Substitutions in a minibinder against a Burkholderia LprI-like protein

The binder covers a mostly helical surface where nonpolar side chains lie among acidic ones and short loops. This surface belongs to a Burkholderia protein containing a lysozyme inhibitor LprI-like N-terminal domain. All structures and outcomes here are computed, with no binding measurements behind them.

Target sequence, possibly a single domain: MRSDQSTSTQRRPCGQRAGIIGAFRHGKQRIRMNTLQYMAIGLAASAMLFAVASDALADDAERAAICKTAEETGYTADIRNCLRLKYEAADKRLNAVYKTKMASLDAQGHARLRNDERRWLKARDAKCAESRQPDAGGTLGLVEVDSCFVDETERRVKVIEAFR

Starting binder, 75 residues: DRLYERGYEEAARNGDADLFERGYRFLRERGLSESAAFALALEAVPAARRRGSPDPERLERRLERIVRIFRRLPR

In silico complex, binder last:
Amino acid sequence: MRSDQSTSTQRRPCGQRAGIIGAFRHGKQRIRMNTLQYMAIGLAASAMLFAVASDALADDAERAAICKTAEETGYTADIRNCLRLKYEAADKRLNAVYKTKMASLDAQGHARLRNDERRWLKARDAKCAESRQPDAGGTLGLVEVDSCFVDETERRVKVIEAFR
Amino acid sequence: DRLYERGYEEAARNGDADLFERGYRFLRERGLSESAAFALALEAVPAARRRGSPDPERLERRLERIVRIFRRLPR
């Protein structure tokens, strides 16, 4: 399921906790290893870093192409494809700033930020669900739901960066 | 503009020609192509009527938000 609330029939990853709270931790292992194992892990890590950088560049190019198509066609399906990719990017950014902020806070700060984020997630989902109004409009309301998720999630990044 | 005329005629079947014209021009002024303005305005027109009454200002607000968000440059 997409992270947007575009249809009621799709399986969710939005029900996958909206991708907040640093669900993906970098796997760090503190294992004593001999020199050959260390060099082998280093080479594998370098290849993975190169692959990750190449994937990020390809993801940016794919998003730009899909959003350019939406500008050219104006079809709501194409606009929704663009918005889903923008949401995924915003969600990744939010997860990254949340993880960084958590690392800078003490235990009381962890609890405050975690609770604030849970409240914000519920508020966002409720607000954006209201964007789909019952009317004669076909898919326009779905585009507005997607737009709301992008806009709210992008705004939250700045709030988390400023969280004390 | 053949796409404009086609959209105008299609919207006119439901009394929505003025809403279509308003939405199409709004999108063109914001740089969408003729094809995109035709498609999005035509899709948006049914959503601009509330309880049978046309609401062109509501149409423009909804379109503005959509266009602003999906066309916003990253970072």

Every substitution is in the binder, and each trial is built on and compared with the best design so far.

1. A47R+I69D+R72Q. Ala47 touches the target's Leu140, Ile69 lies against its Ser147, Val150 and Asp151, and Arg72 forms salt bridges with its Asp151 and Glu154. After these substitutions, the binder is predicted to bind far more loosely. Arg47 meets Asp135 and Gly138, Asp69 sits near the like-charged Asp151, and Gln72 loses the salt bridges. Repulsion and lost charge pairing are plausible causes, though neither is isolated.

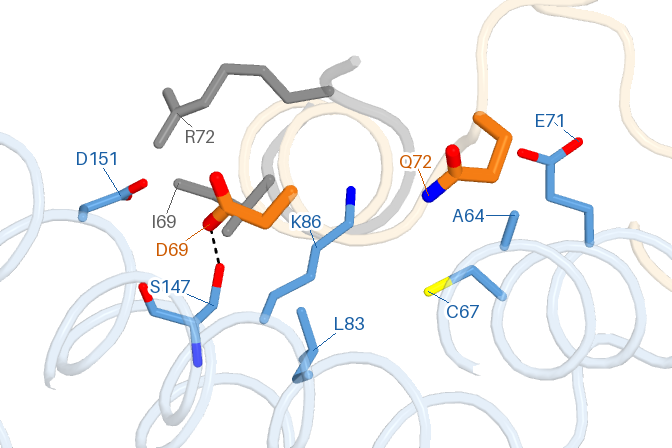
I69D+R72Q near the target's Lys86, Ser147 and Asp151, with old side chains gray, new ones orange and target residues blue. These views use one predicted model apiece and draw its polar contacts as dashes; the description keeps to bonds found in a majority of the models.

2. S35Y+R71Y. Ser35 grazes the target's Glu72 and Thr73, while Arg71 pairs with its Glu71. With both tyrosines present, predicted binding appears greatly diminished. Tyr35 hydrogen-bonds to the target's Tyr75, and Tyr71 to the Ala70 backbone. These bonds may not repay the lost salt bridge.

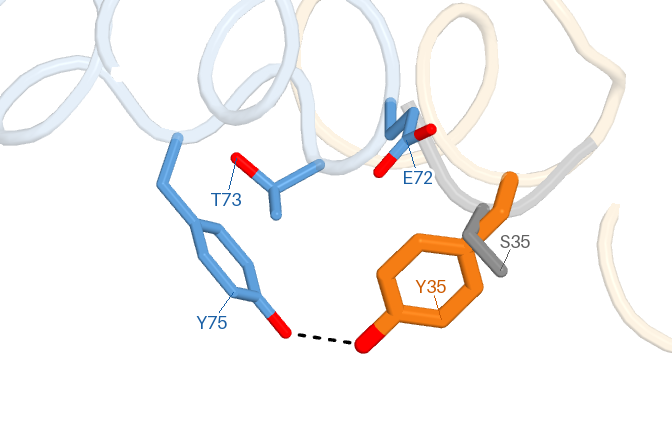
S35Y beside the target's Glu72, Thr73 and Tyr75.

3. S33K+S53R. Both serines are in loops: Ser33 hydrogen-bonds to the target's Glu72 backbone, and Ser53 has no lasting contact. If these substitutions are made, binding is expected to be better, and both are carried forward. Lys33 only brushes Glu72 and Arg53 stays free, but the binder repositions and its Arg58 pairs with Asp135. Added positive charge may suit this acidic surface.

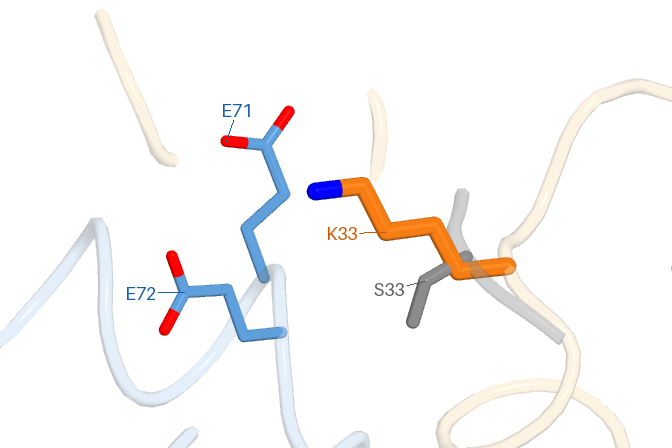
S33K beside the target's Glu71 and Glu72.

4. A36F. Ala36, in helix 3, lightly contacts the target from Glu71 to Gly74. The predicted call is reduced binding. Phe36 reaches Ala70 and Ile79, but the binder's Glu43 loses its hydrogen bond to Thr139, and Arg58 its salt bridge to Asp135. The ring probably disturbs how the helix sits.

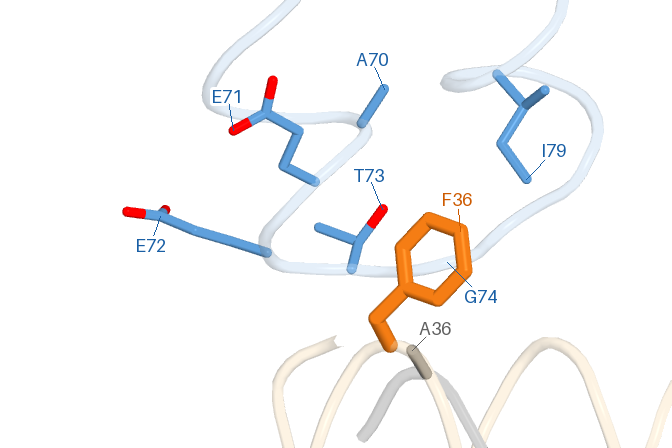
A36F among the target's Ala70, Glu71, Gly74 and Ile79.

5. I69Q+R75S. Ile69, in helix 4, rests against the target's Val143, Glu144 and Ser147, and the terminal Arg75 skims its Lys86. Predicted affinity shows a steep decline from the best design so far. Gln69 hydrogen-bonds to Ser147 and Asp151, Ser75 loses contact, and the binder moves, separating Arg65 from Glu144. Together with trial 1, this suggests that position 69 prefers a nonpolar side chain.

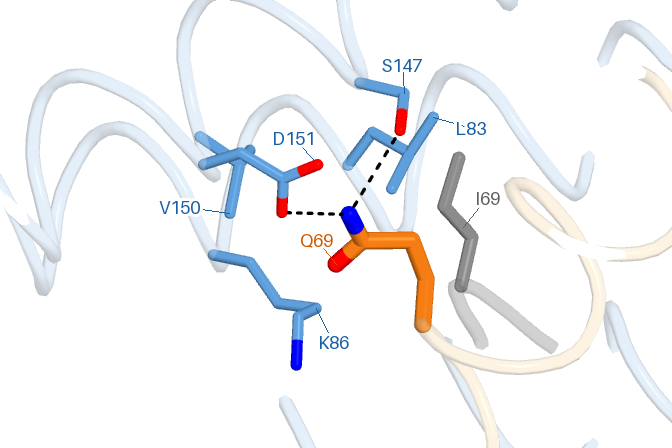
I69Q near the target's Leu83, Ser147 and Asp151, with the old binder overlaid on the new pose.

6. L40Y. Leu40, in helix 3, sits against the target's Gly74. In summary, the substitution is a large predicted setback. Tyr40 hydrogen-bonds to the Gly74 backbone and reaches Ile79 and Leu140, but the binder's Ala39 leaves Gly74 and Tyr75. The larger side chain seems to pry the helix off this loop.

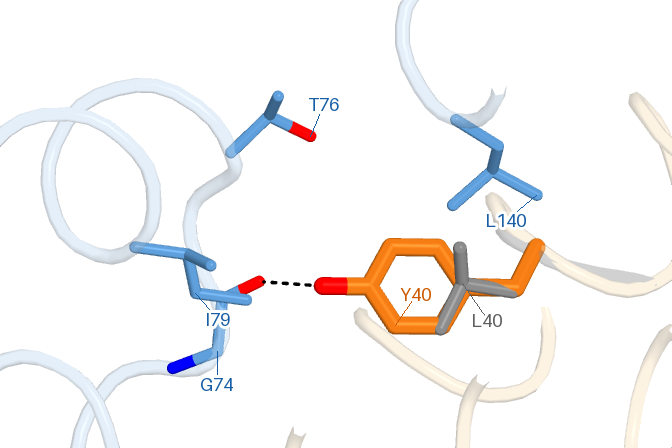
L40Y among the target's Gly74, Ile79 and Leu140, with the old binder overlaid on the new pose.

7. R65L+F70K+L73R. Arg65 pairs with the target's Asp135 and Glu144, Phe70 touches its Glu71 and Ile79, and Leu73 covers its Ile79, Cys82 and Leu83. After these substitutions, the binder is predicted to bind much more loosely. No reliable placement emerges, so the new contacts are unknown. Putting charges on a nonpolar patch while removing salt bridges could explain the result.

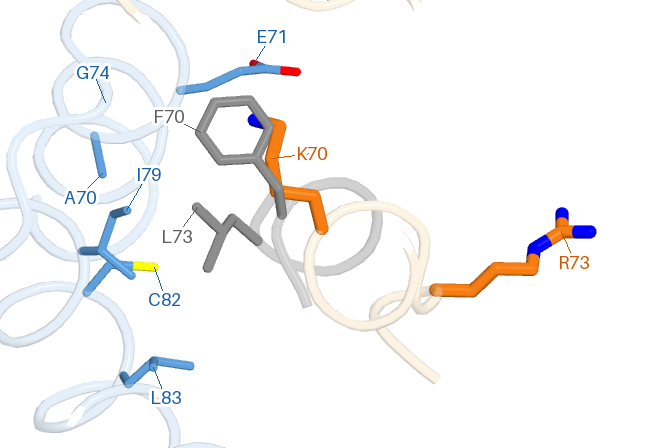
F70K+L73R near the target's Ile79, Cys82 and Leu83, with the variant overlaid on the earlier design's pose.

8. A47K+R65E. Ala47 touches the target's Ala136, and Arg65 bridges its Asp135 and Glu144. In the presence of this pair, modelled binding appears diminished. Lys47 meets Gly137, while Glu65 stays beside Glu144 with no salt bridge. The charge reversal is a likely cause, though Lys47 may contribute.

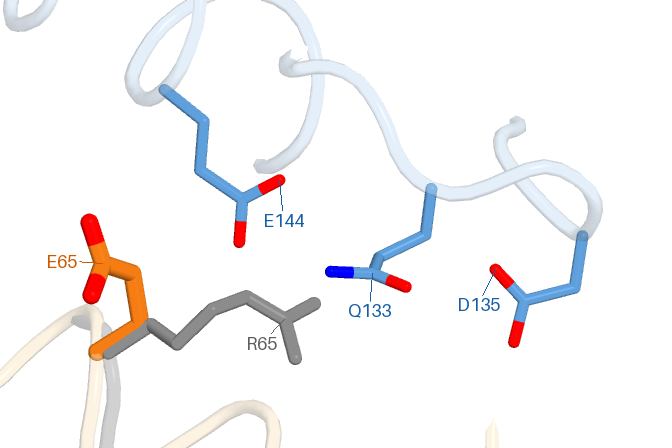
R65E near the target's Gln133, Asp135 and Glu144.

9. F70L. Phe70, in helix 4, lies against the target's Glu71 and Ile79. If it becomes leucine, binding is expected to be much poorer. Leu70 trades Ile79 for Cys82, the binder resettles, and the Arg58–Asp135 and Arg65–Glu144 salt bridges to the target break. Leucine's short, branched shape may fit poorly here despite being nonpolar.

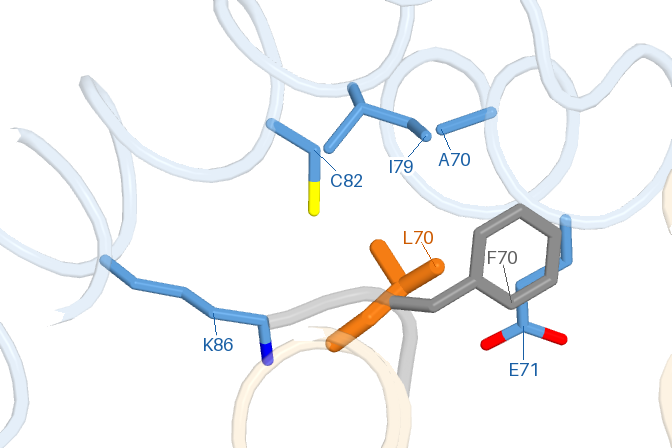
F70L near the target's Glu71, Ile79 and Cys82, with the old binder overlaid on the new pose.

10. A36L+L40Y+R75I. Ala36 and Leu40 face the target around Gly74, and Arg75 just reaches its Lys86. The predicted call is sharply reduced binding. Leu36 and Tyr40 both meet Gly74, Ile75 touches Arg63 and Cys67, and the binder's Ala39 again leaves the loop. Given trial 6, Tyr40 alone could account for the loss.

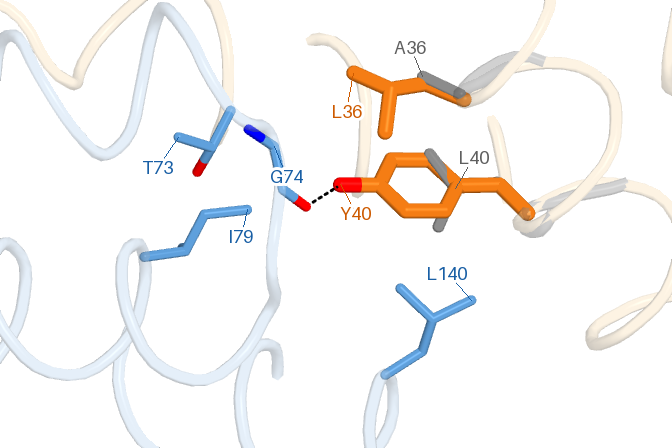
A36L+L40Y near the target's Thr73, Gly74 and Leu140, with the old binder overlaid on the new pose.

11. F70M. Phe70 again starts against the target's Glu71 and Ile79. Predicted affinity shows an improvement over the best design so far, and Met70 is kept. Its partners are the same, so the contacts do not explain the gain. A flexible, unbranched chain may reach Ile79 where leucine does not, and fit more easily than a ring.

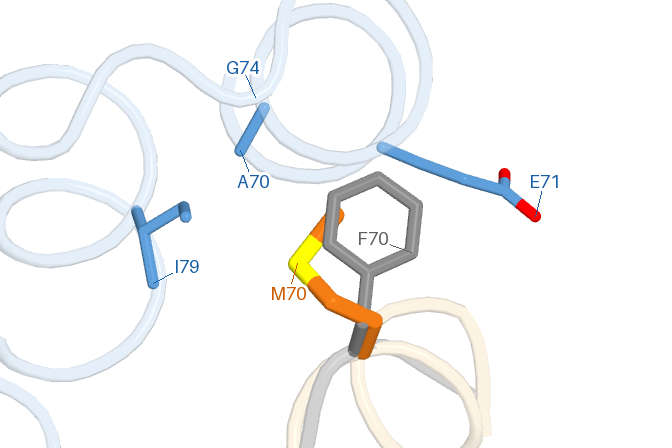
F70M beside the target's Glu71 and Ile79.

12. A47N+R62K. Ala47 grazes the target loop from Asp135 to Gly137. Arg62 hydrogen-bonds to that loop's backbone, touches Leu140 and pairs with Glu144. In summary, this is a predicted setback. Asn47 and Lys62 both engage Glu144, but Lys62 lacks the loop and Leu140 contacts, and Arg65 loses Glu144 as the binder shifts. Competition for that acid may be responsible.

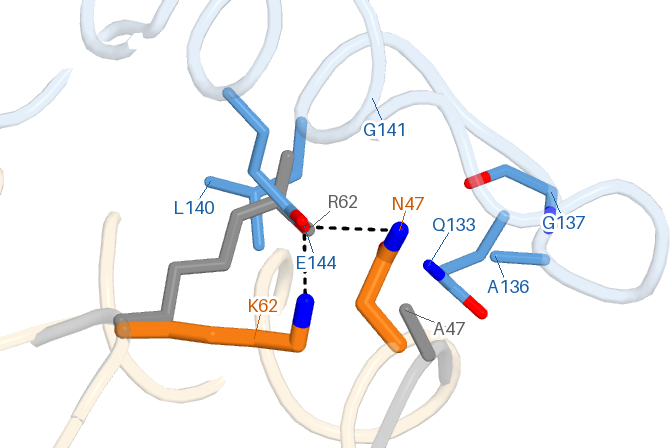
A47N+R62K near the target's Ala136, Leu140 and Glu144, with the old binder overlaid on the new pose.

13. D1S+S35N+R62L. Asp1 has no stable contact, Ser35 brushes the target's Glu72 and Thr73, and Arg62 engages its Asp135–Gly137 loop, Leu140 and Glu144. After these substitutions, the binder is predicted to bind tighter, and all three are retained. Ser1 stays free, Asn35 hydrogen-bonds to the Thr73 backbone, Leu62 rests on Leu140, and Lys33 now pairs with Glu72. These contacts may outweigh Arg62's lost polar bonds, but no single substitution can be credited.

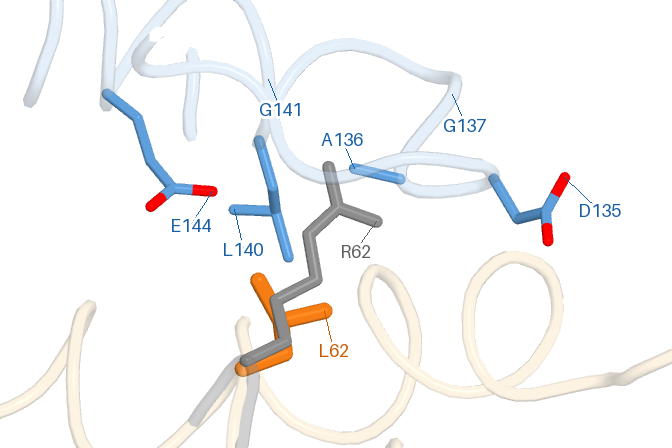
R62L near the target's Ala136, Leu140 and Glu144.

14. P74Q. Pro74, in the binder's tail, touches the target's Glu71. With glutamine there, predicted binding appears essentially unaffected, and proline stays. Gln74 hydrogen-bonds to Glu71 and meets Cys67 and Lys68, while the binder's Leu73 loses Ile79. The gain and loss may cancel.

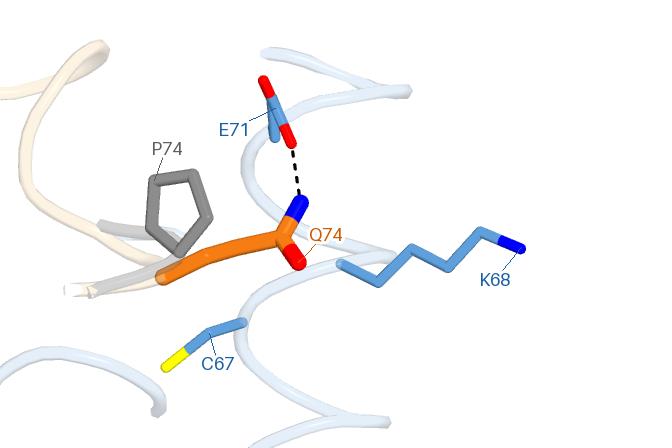
P74Q beside the target's Cys67, Lys68 and Glu71.

15. A44W. Ala44, in helix 3, makes only glancing contact with the target's Leu140. If it becomes tryptophan, binding is expected to be far poorer. Trp44 covers Thr139 and Leu140, but the binder's Ala36, Ala39 and Glu43 lose contacts with Thr73, Gly74 and Leu140, respectively. The indole probably acts as a wedge.

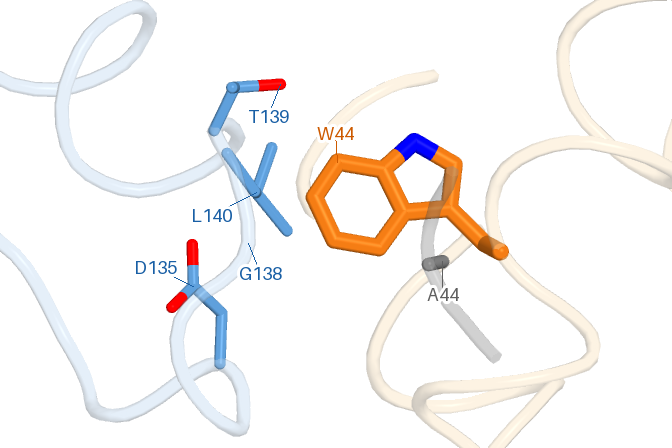
A44W beside the target's Thr139 and Leu140.

16. N35Q+A39D+E43Q. Asn35 hydrogen-bonds to the target's Thr73, Ala39 lies against its Gly74 and Tyr75, and Glu43 engages its Thr139 and Leu140. The predicted call is strongly reduced binding. Gln35 loses the hydrogen bond, Asp39 keeps only Tyr75, and Gln43 turns to Gly74 and Thr76 as the binder moves. Helix 3 appears to lose several anchors at once.

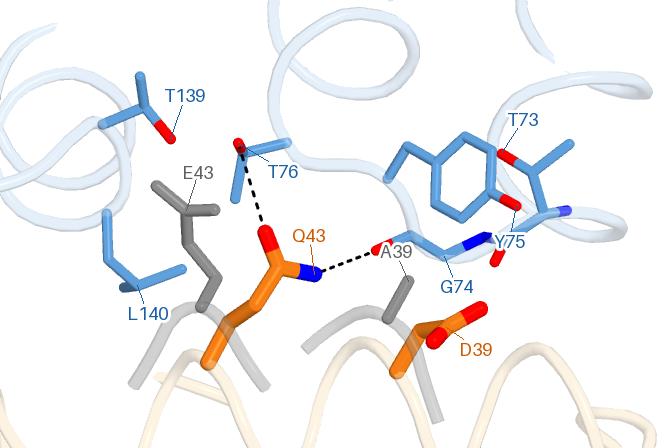
A39D+E43Q near the target's Gly74, Tyr75, Thr76 and Thr139.

The best design overall comes from trial 13 and carries D1S+S33K+S35N+S53R+R62L+F70M. It is predicted to bind far better than the starting binder, with a confidently modelled interface.

Final binder: SRLYERGYEEAARNGDADLFERGYRFLRERGLKENAAFALALEAVPAARRRGRPDPERLERLLERIVRIMRRLPR

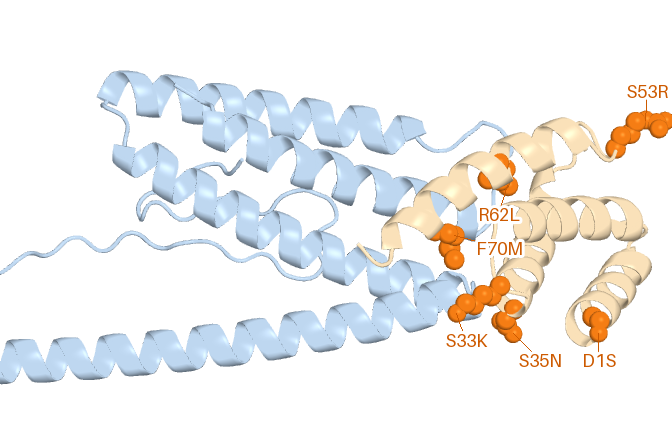
The final complex, with the target pale blue, the binder pale orange and side chains that differ from the start as orange spheres.

Against this target, the predictions favor a nonpolar face on helix 4. The binder's Leu62 and Ile66 cover the target's Leu140, Ile69 meets Val143, and Met70 and Leu73 share Ile79. Shape matters at position 70, where methionine outperforms phenylalanine and leucine does much worse.

Around that face, they favor positive side chains opposite the target's acids: Lys33 with Glu72, Arg58 with Asp135, Arg65 with Glu144 and Arg72 with Asp151. On helix 3, they favor Asn35 and Glu43 hydrogen-bonding to the target's Thr73 and Thr139, leucine at 40, and small alanines at 36, 39, 44 and 47.

The clearest thing to avoid is added aromatic bulk at binder positions 36, 40 or 44, where new contacts come at the expense of existing ones. Polar or charged residues at 39, 47, 69, 70 and 73, and loss of Arg65 or Arg72, also look unfavorable, although that evidence comes only from combined substitutions.